An antibody Fv against a copper-transporting P-type ATPase

The target is a small domain of a copper-transporting P-type ATPase, a pump that moves copper across membranes. The site takes in two loops and the neighboring helical surface. All structures and binding effects described here are predicted by computation, not measured.

Target sequence: MSETVLKIEGMTCMHCKMNVEKALKGVAGVTNAQVDLGKNEAVVSGSASRDEMAKAVAAAGYKVAG

Starting Fv: VH: QVQLVQSGAEVKKPGSSVKVSCKASGGSFSLSWFSWVRQAPGQGLEYLGEVDGSDGDTNYNKKFKGRVTITADKSTSTAYMELSSLRSEDTAVYYCARLLQILPGPATFKMYWGQGTMVTVSS VL: DVVMTQSPLSLPVTLGQPASISCRSSQSLVNSNGESELNWFQQRPGQSPRRLIYKISNRDSGVPDRFSGSGSGTDFTLKISRVEAEDVGVYYCMQLWHSPSTFGQGTKLEIK

Computed backbone of the complex, before any changes:
């Protein structure tokens, strides 16, 4: 099982969590995505590239840090 | 200027259905979640559910699952709530509310409300 | 469902005096990381609701600074430091953390 942890800036509420999870789940190769608002992180399962995930998060109005 | 304009009041018989519209102007429809809240006369607020304006994904209050359908139409910038199998206790003012994501910058949401739609269910 | 209990249900206040409204949840609104989704709404007579406070203590845009929110876990408070005539209405707390979202029963604020 492959997991990637993304640090994500700009998430302030439940709708932010839902928007980011939806954006990540739409990326080819992602099998699951869960946001932890307290840590400003998303834990993403699957084989998706980090660049594609960062693009999807940016399109949703958030930013993958670092 | 952001506005939400709801369809007009409805009088319905028990057992029928009602579909209330909520036309959004201003801001991006796709950057919005639309929720529906009702208020029976003299009573408090009750959440029905919501829809994502970007893709039509929904969340429902399970108390109304099976009777409520919430939809979004991007082409007309309109959200809808349909409630079926109406009963007298469904008599209420129905409000739509919009959470509009503000970009660019850190994501925040401004909240807007429609004027309300009175639905009266009477025998 | 999570039950939100407000007190008092009726709150007569003299103009210029402070007001305090309590909201208690039947379940903790704290996730594993300490975050809670607890909002406060104002509904003036004959009007649609208006969000005042989101995420316990954040004032919404255009909300006067005499409104403040606090609390944690199961106990939450809305305070108005100096009540004005325009503050008449019904105030609701709402939790958004547990499905379905639920409101308190409302507190009617009146000028006496």
């Amino acid at each position: 099982m492959s997991e990637t942890v993304l640090k994500i800036e700009g998430m302030t509420c439940m709708h932010c969590k839902m928007n980011v999870e939806k954006a990540l789940k739409g990326v080819a190769g992602v099998t699951n995505a869960q946001v932890d608002l307290g840590k400003n992180e998303a834990v993403v399962s699957g084989s998706a590239s980090r660049d594609e995930m960062a693009k999807a998060v940016a399109a949703a109005g958030y930013k993958v840090a670092g | 200027q952001v506005q939400l304009v709801q369809s007009g009041a409805e009088v319905k018989k028990p057992g029928s259905s009602v579909k209330v519209s909520c036309k959004a102007s201003g801001g991006s429809f796709s950057l919005s979640w639309f929720s529906w809240v009702r208020q029976a006369p003299g009573q408090g607020l009750e959440y029905l559910g919501e829809v994502d304006g970007s893709d039509g994904d929904t969340n429902y209050n399970k108390k109304f699952k099976g009777r409520v359908t919430i939809t979004a139409d991007k082409s007309t910038s309109t959200a809808y709530m349909e409630l079926s199998s109406l009963r007298s206790e469904d008599t209420a003012v129905y409000y739509c509310a919009r959470l509009l994501q503000i970009l660019p910058g850190p994501a925040t949401f401004k909240m807007y409300w429609g004027q309300g739609t009175m639905v009266t269910v009477s025998s | 469902d999570v039950v939100m209990t407000q007190s008092p249900l009726s709150l007569p206040v003299t103009l210029g005096q402070p007001a305090s409204i309590s909201c208690r949840s039947s379940q903790s609104l704290v996730n594993s990381n300490g975050e809670s989704e607890l909002n406060w709404f104002q509904q003036r007579p004959g009007q649609s609701p208006r969000r005042l406070i989101y995420k316990i203590s954040n004032r919404d845009s255009g909300v006067p600074d005499r409104f403040s929110g606090s609390g944690s876990g199961t106990d939450f408070t809305l305070k108005i430091s100096r009540v004005e005539a325009e503050d008449v209405g019904v105030y609701y707390c709402m939790q958004l953390w547990h499905s379905p979202s639920t409101f308190g029963q409302g507190t009617k604020l009146e000028i006496k």

Numbering is sequential along each chain. Antibody residues carry VH or VL, and unmarked residues belong to the target. Initially VH faces H15, M18, N19, K22 and the loop around Y62, while VL meets T12 to M14 and the stretch around G38. Each candidate is made from, and compared with, the best design so far, called the working design.

The first candidate is VH L103→I/F109→V, both in CDR-H3. The leucine rests on G61, and the phenylalanine on C13 and H15. The candidate ranks lower. Isoleucine keeps the G61 contact, but valine only grazes C16, suggesting that it is too short to replace the ring.

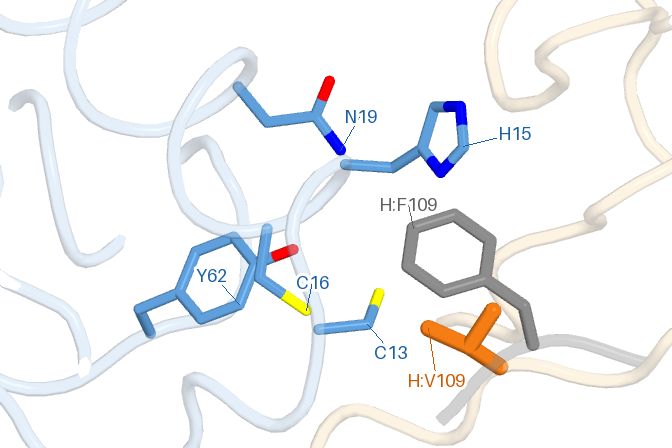
VH F109→V near C13, H15 and C16, with the old side chain gray, the new one orange and target residues blue. In every panel, a dashed line is a polar contact in that particular model; the discussion ignores those that don't recur across predictions.

VH D52→N/A107→P changes a CDR-H2 aspartate paired with K22 and a CDR-H3 alanine that touches Y62 and bonds to T12 through its backbone. The pair is computed to be unfavorable, and no reliable pose emerges. Either the lost charge or proline's constraint on the backbone could be responsible.

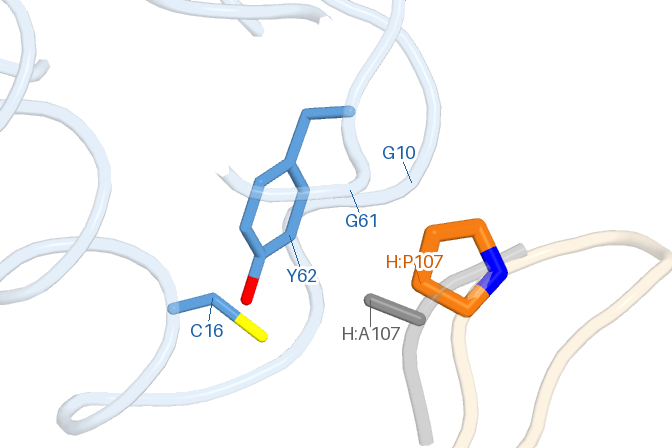
VH A107→P with G10, C16, G61 and Y62.

In VH W33→Y/VL E35→R, the CDR-H1 tryptophan lies against H15 and M18 and hydrogen-bonds to N19, while the CDR-L1 glutamate skims L37 and G38. The modelled interface deteriorates. Tyrosine preserves the tryptophan's contacts, but arginine finds no lasting partner, the pose shifts, and VH D55 loses its salt bridge to K22. The charge reversal may be the costlier change.

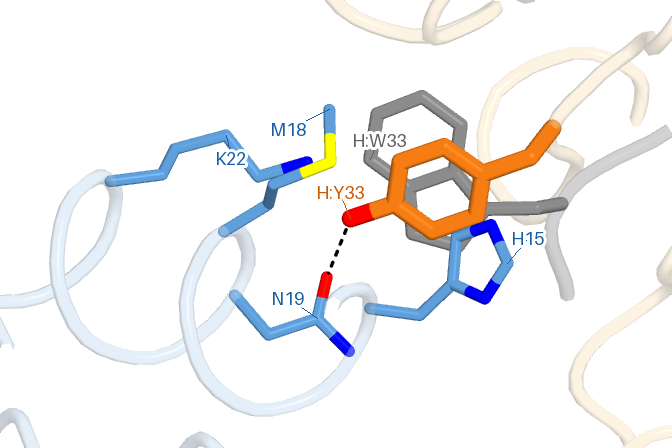
VH W33→Y with H15, M18, N19 and K22.

VH W33→Y/VL S32→A combines the same tyrosine with a change at a CDR-L1 serine that has no stable contact. This candidate ranks higher and becomes the working design. Tyrosine again meets H15, M18 and N19, VL A32 bonds backbone to backbone with G38, and VL N31 engages M11 and G38. K22 exchanges VH D55 for VH S54 as a partner. The contrast with the previous candidate points to the seating of CDR-L1, though tyrosine's own contribution is not isolated.

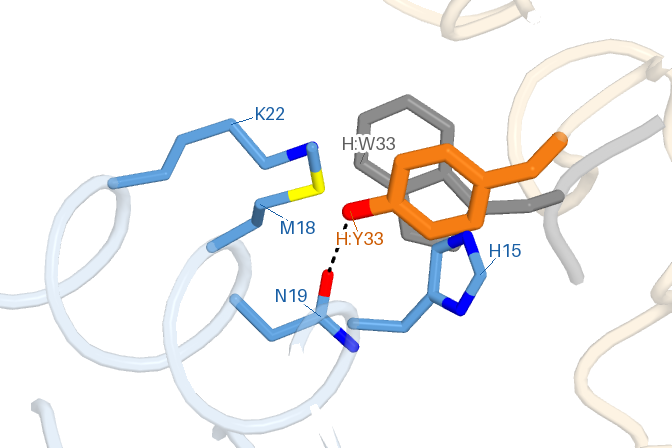
VH W33→Y beside H15, M18, N19 and K22.

VH F109→L/VL S101→R alters the phenylalanine, now only brushing N19, and a CDR-L3 serine at the edge of M14. It ranks far lower, with no dependable placement on the target. Such faint contacts do not explain so large a loss.

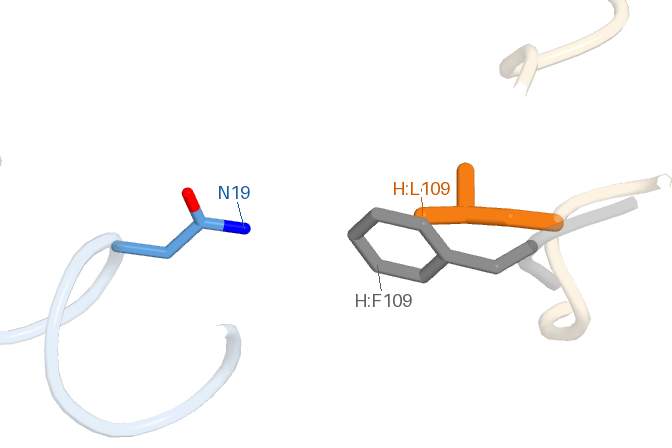
VH F109→L near N19, laid onto the earlier design's pose.

VH E50→Q/VL S99→Y replaces a CDR-H2 glutamate that presses against H15 and hydrogen-bonds to it, along with a CDR-L3 serine that grazes M14. The modelled interface deteriorates sharply, leaving the pose uncertain. An amide may suit the histidine less than a carboxylate does, or tyrosine may crowd M14.

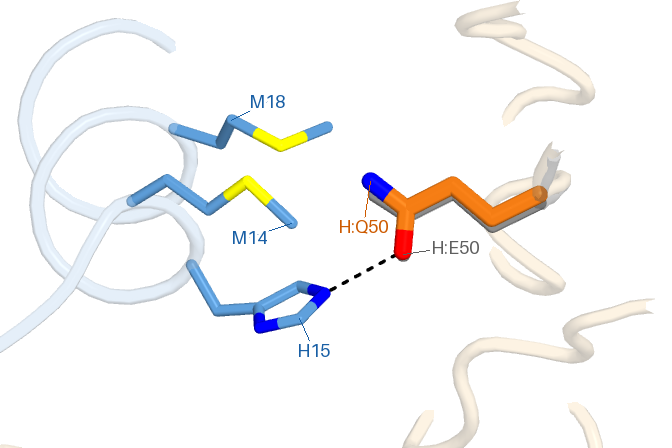
VH E50→Q with M14, H15 and M18.

VH E50→Q/S54→E repeats the change beside H15 and replaces the serine bonded to K22. It is computed to be strongly unfavorable, again without a settled pose. Two large losses sharing VH E50→Q suggest that the carboxylate matters, although neither tests it alone.

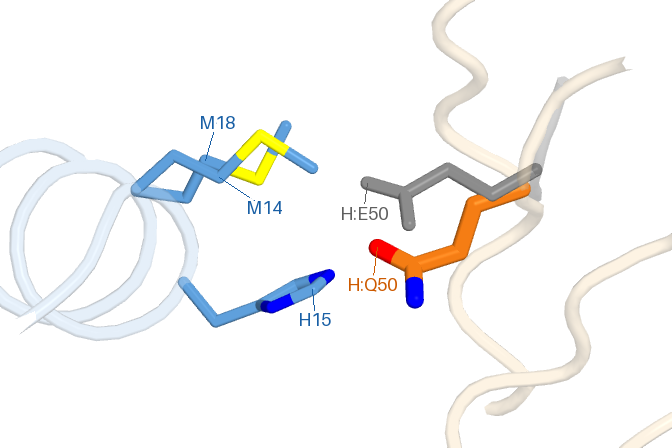
VH E50→Q laid onto the earlier design's pose, with M14, H15 and M18.

VL S36→M/S99→N changes serines in light contact with T12 and M14, respectively. The candidate ranks far lower and cannot be placed with confidence. Both replacements are larger, so space beside this target loop may be limited.

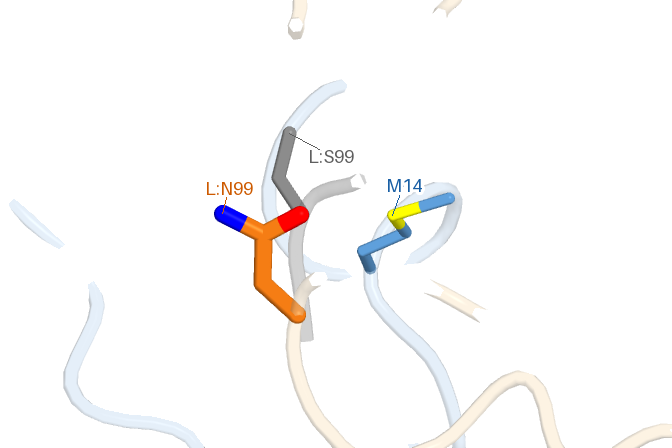
VL S99→N beside M14.

In VH L103→V/VL W97→L, the leucine now has no persistent contact, whereas the CDR-L3 tryptophan lies across T12 and L37. The pair is computed to be highly unfavorable, and its pose is unresolved. Loss of the broad indole surface is the likelier cause.

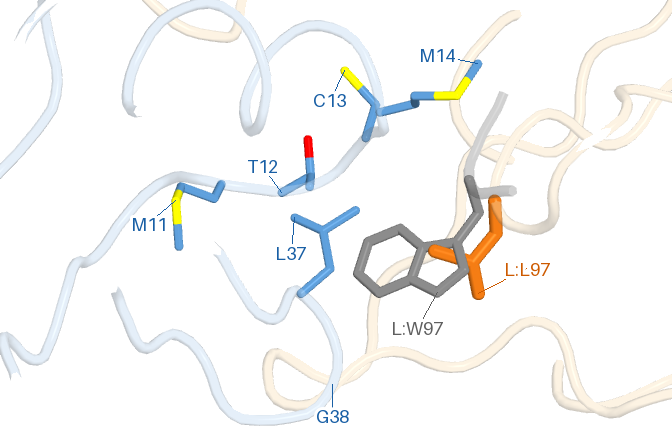
VL W97→L with T12, M14, L37 and their neighbors.

VH L99→T/VL E35→D shortens a CDR-H3 leucine resting on H15 and a glutamate now grazing T12. The modelled interface deteriorates greatly, and no clear binding geometry remains. Small, polar threonine probably covers the histidine ring less well, though the aspartate may contribute.

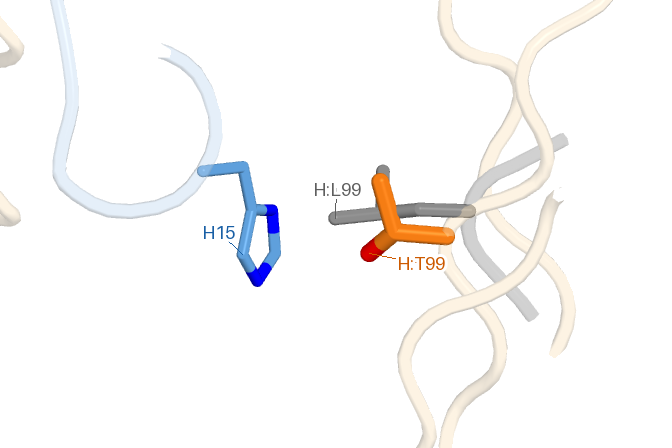
VH L99→T beside H15.

VL N33→D/E37→D lies wholly in CDR-L1. The asparagine just reaches N40, and the glutamate touches C13 and shares a backbone hydrogen bond with T12. The modelled interface improves, and both changes are carried forward. VL D33 now hydrogen-bonds to N40, VL D37 keeps the glutamate's contacts, and VH D55 and VH D57 form salt bridges with K22, which releases VH S54. A carboxylate is a good acceptor for the N40 amide, which may explain part of the gain.

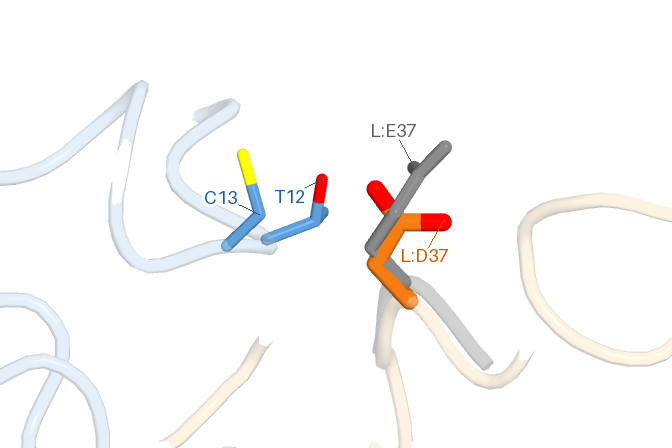
VL E37→D with T12 and C13.

VL N31→Q/E35→Q changes an asparagine that sits against G38 and bonds to N40 and the M11 backbone, plus the glutamate lying on T12. It ranks far lower, and the prediction settles on no trustworthy pose. Lengthening the asparagine by one methylene may push its amide out of register with its partners.

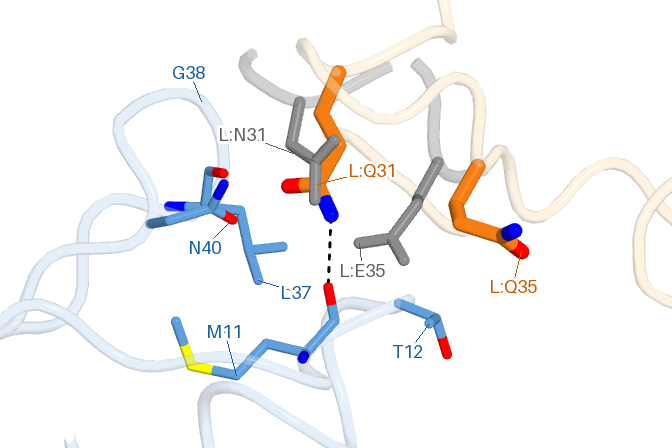
VL N31→Q/E35→Q with M11, T12, L37, G38 and N40.

In VL L96→S/H98→R, both CDR-L3 residues face M14, the leucine through a backbone hydrogen bond and the histidine only glancingly. The pair is computed to be unfavorable. Both contacts persist, so they leave the decline unexplained.

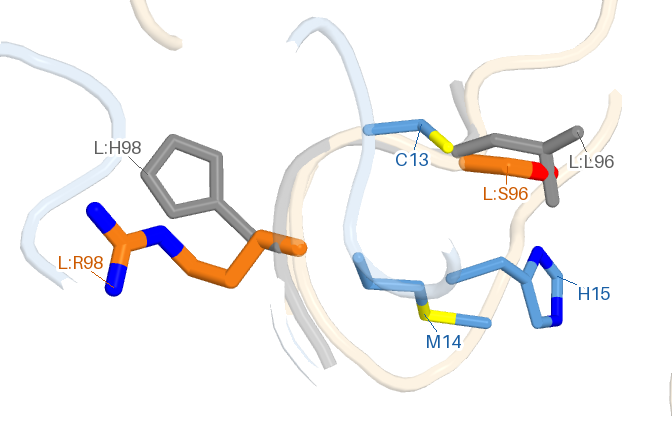
VL L96→S/H98→R with C13, M14 and H15.

VL A32→S/S36→G restores serine where the backbone bonds to G38 and removes a side chain at the margin of T12. The candidate ranks higher and becomes the working design. The contacts are unchanged, showing that the G38 bond does not require alanine. Glycine might ease the loop's conformation, but the contacts supply no reason.

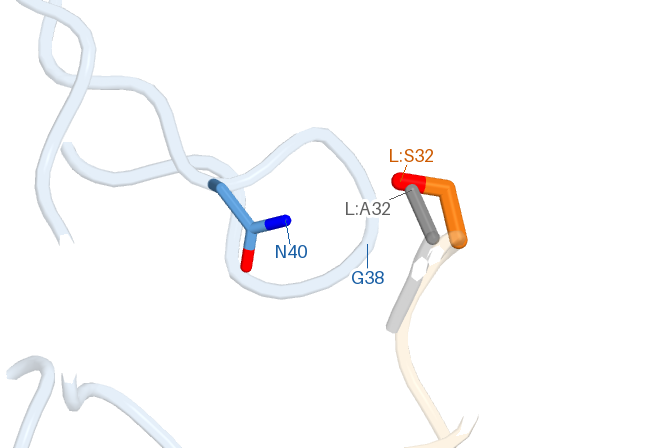
VL A32→S with G38 and N40.

VH G105→D/VL S99→A changes residues that skim G61 and M14, respectively. It ranks about level, and the working design stays. Alanine settles against M14, while aspartate has no regular partner. New contacts from VH P106 to G61 and Y62 may be offset as VH L99 leaves H15 and VH Q101 loses its bonds to N19 and A60.

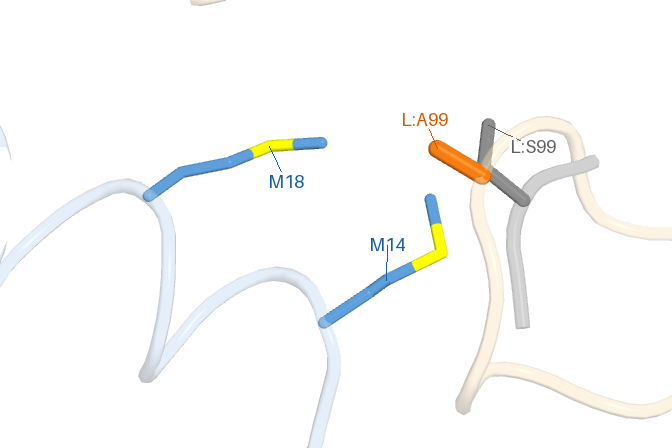
VL S99→A with M14 and M18.

VL D37→K/K55→T replaces the aspartate against C13 and a CDR-L2 lysine against T12. The modelled interface deteriorates severely. The new lysine still meets C13, but threonine scarcely reaches T12. Charge reversal, reduced cover of T12, or both may be responsible.

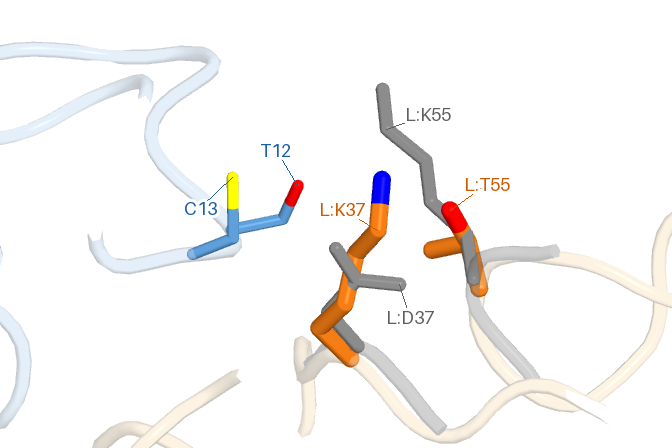
VL D37→K/K55→T with T12 and C13.

VH G105→S/VL D37→F revisits the glycine near G61 and the aspartate on C13. It is computed to be strongly unfavorable. Serine makes no sustained contact, while phenylalanine lies against T12 and C13 and forms a backbone bond with T12. With the lysine result, this suggests that an acidic side chain matters more here than added contact.

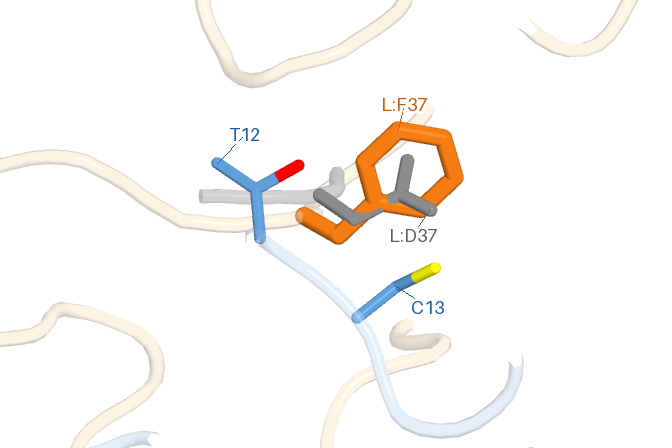
VL D37→F with T12 and C13.

The best design overall carries VH W33→Y and VL N33→D/S36→G/E37→D, with VL S32 back as it began. It ranks far higher than the starting Fv, and its interface is predicted with confidence.

Final Fv: VH: QVQLVQSGAEVKKPGSSVKVSCKASGGSFSLSYFSWVRQAPGQGLEYLGEVDGSDGDTNYNKKFKGRVTITADKSTSTAYMELSSLRSEDTAVYYCARLLQILPGPATFKMYWGQGTMVTVSS VL: DVVMTQSPLSLPVTLGQPASISCRSSQSLVNSDGEGDLNWFQQRPGQSPRRLIYKISNRDSGVPDRFSGSGSGTDFTLKISRVEAEDVGVYYCMQLWHSPSTFGQGTKLEIK

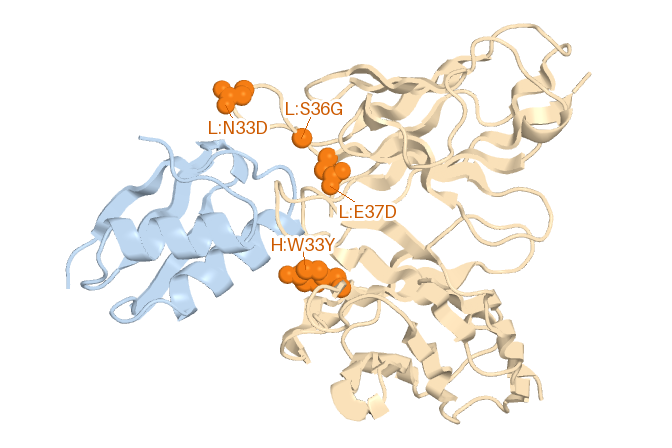
The final complex, with the target pale blue, the Fv pale orange and side chains that differ from the start as orange spheres.

The predictions favor a binder that surrounds H15 with aromatic and aliphatic side chains, here VH Y33, VH L99 and VH F109, and offers it a carboxylate at VH E50. They favor acidic partners for K22 at VH D52, VH D55 and VH D57, hydrogen bonds to N19 from VH Y33 and VH Q101, and a small VH A107 against G61 and Y62.

In VL, they favor short polar side chains at VL N31 and VL D33 for N40, an acid at VL D37 beside C13, and a broad ring at VL W97 over T12 and L37, with VL K55 also covering T12. Backbone bonds to G38 and M14 complete the fit. They disfavor neutralizing the acids that face H15 and K22, shrinking the hydrophobic contacts, enlarging VL positions 31, 36 or 99, and placing basic or bulky residues at VL position 37. Because every change is tested with a partner, these single-position preferences remain inferences.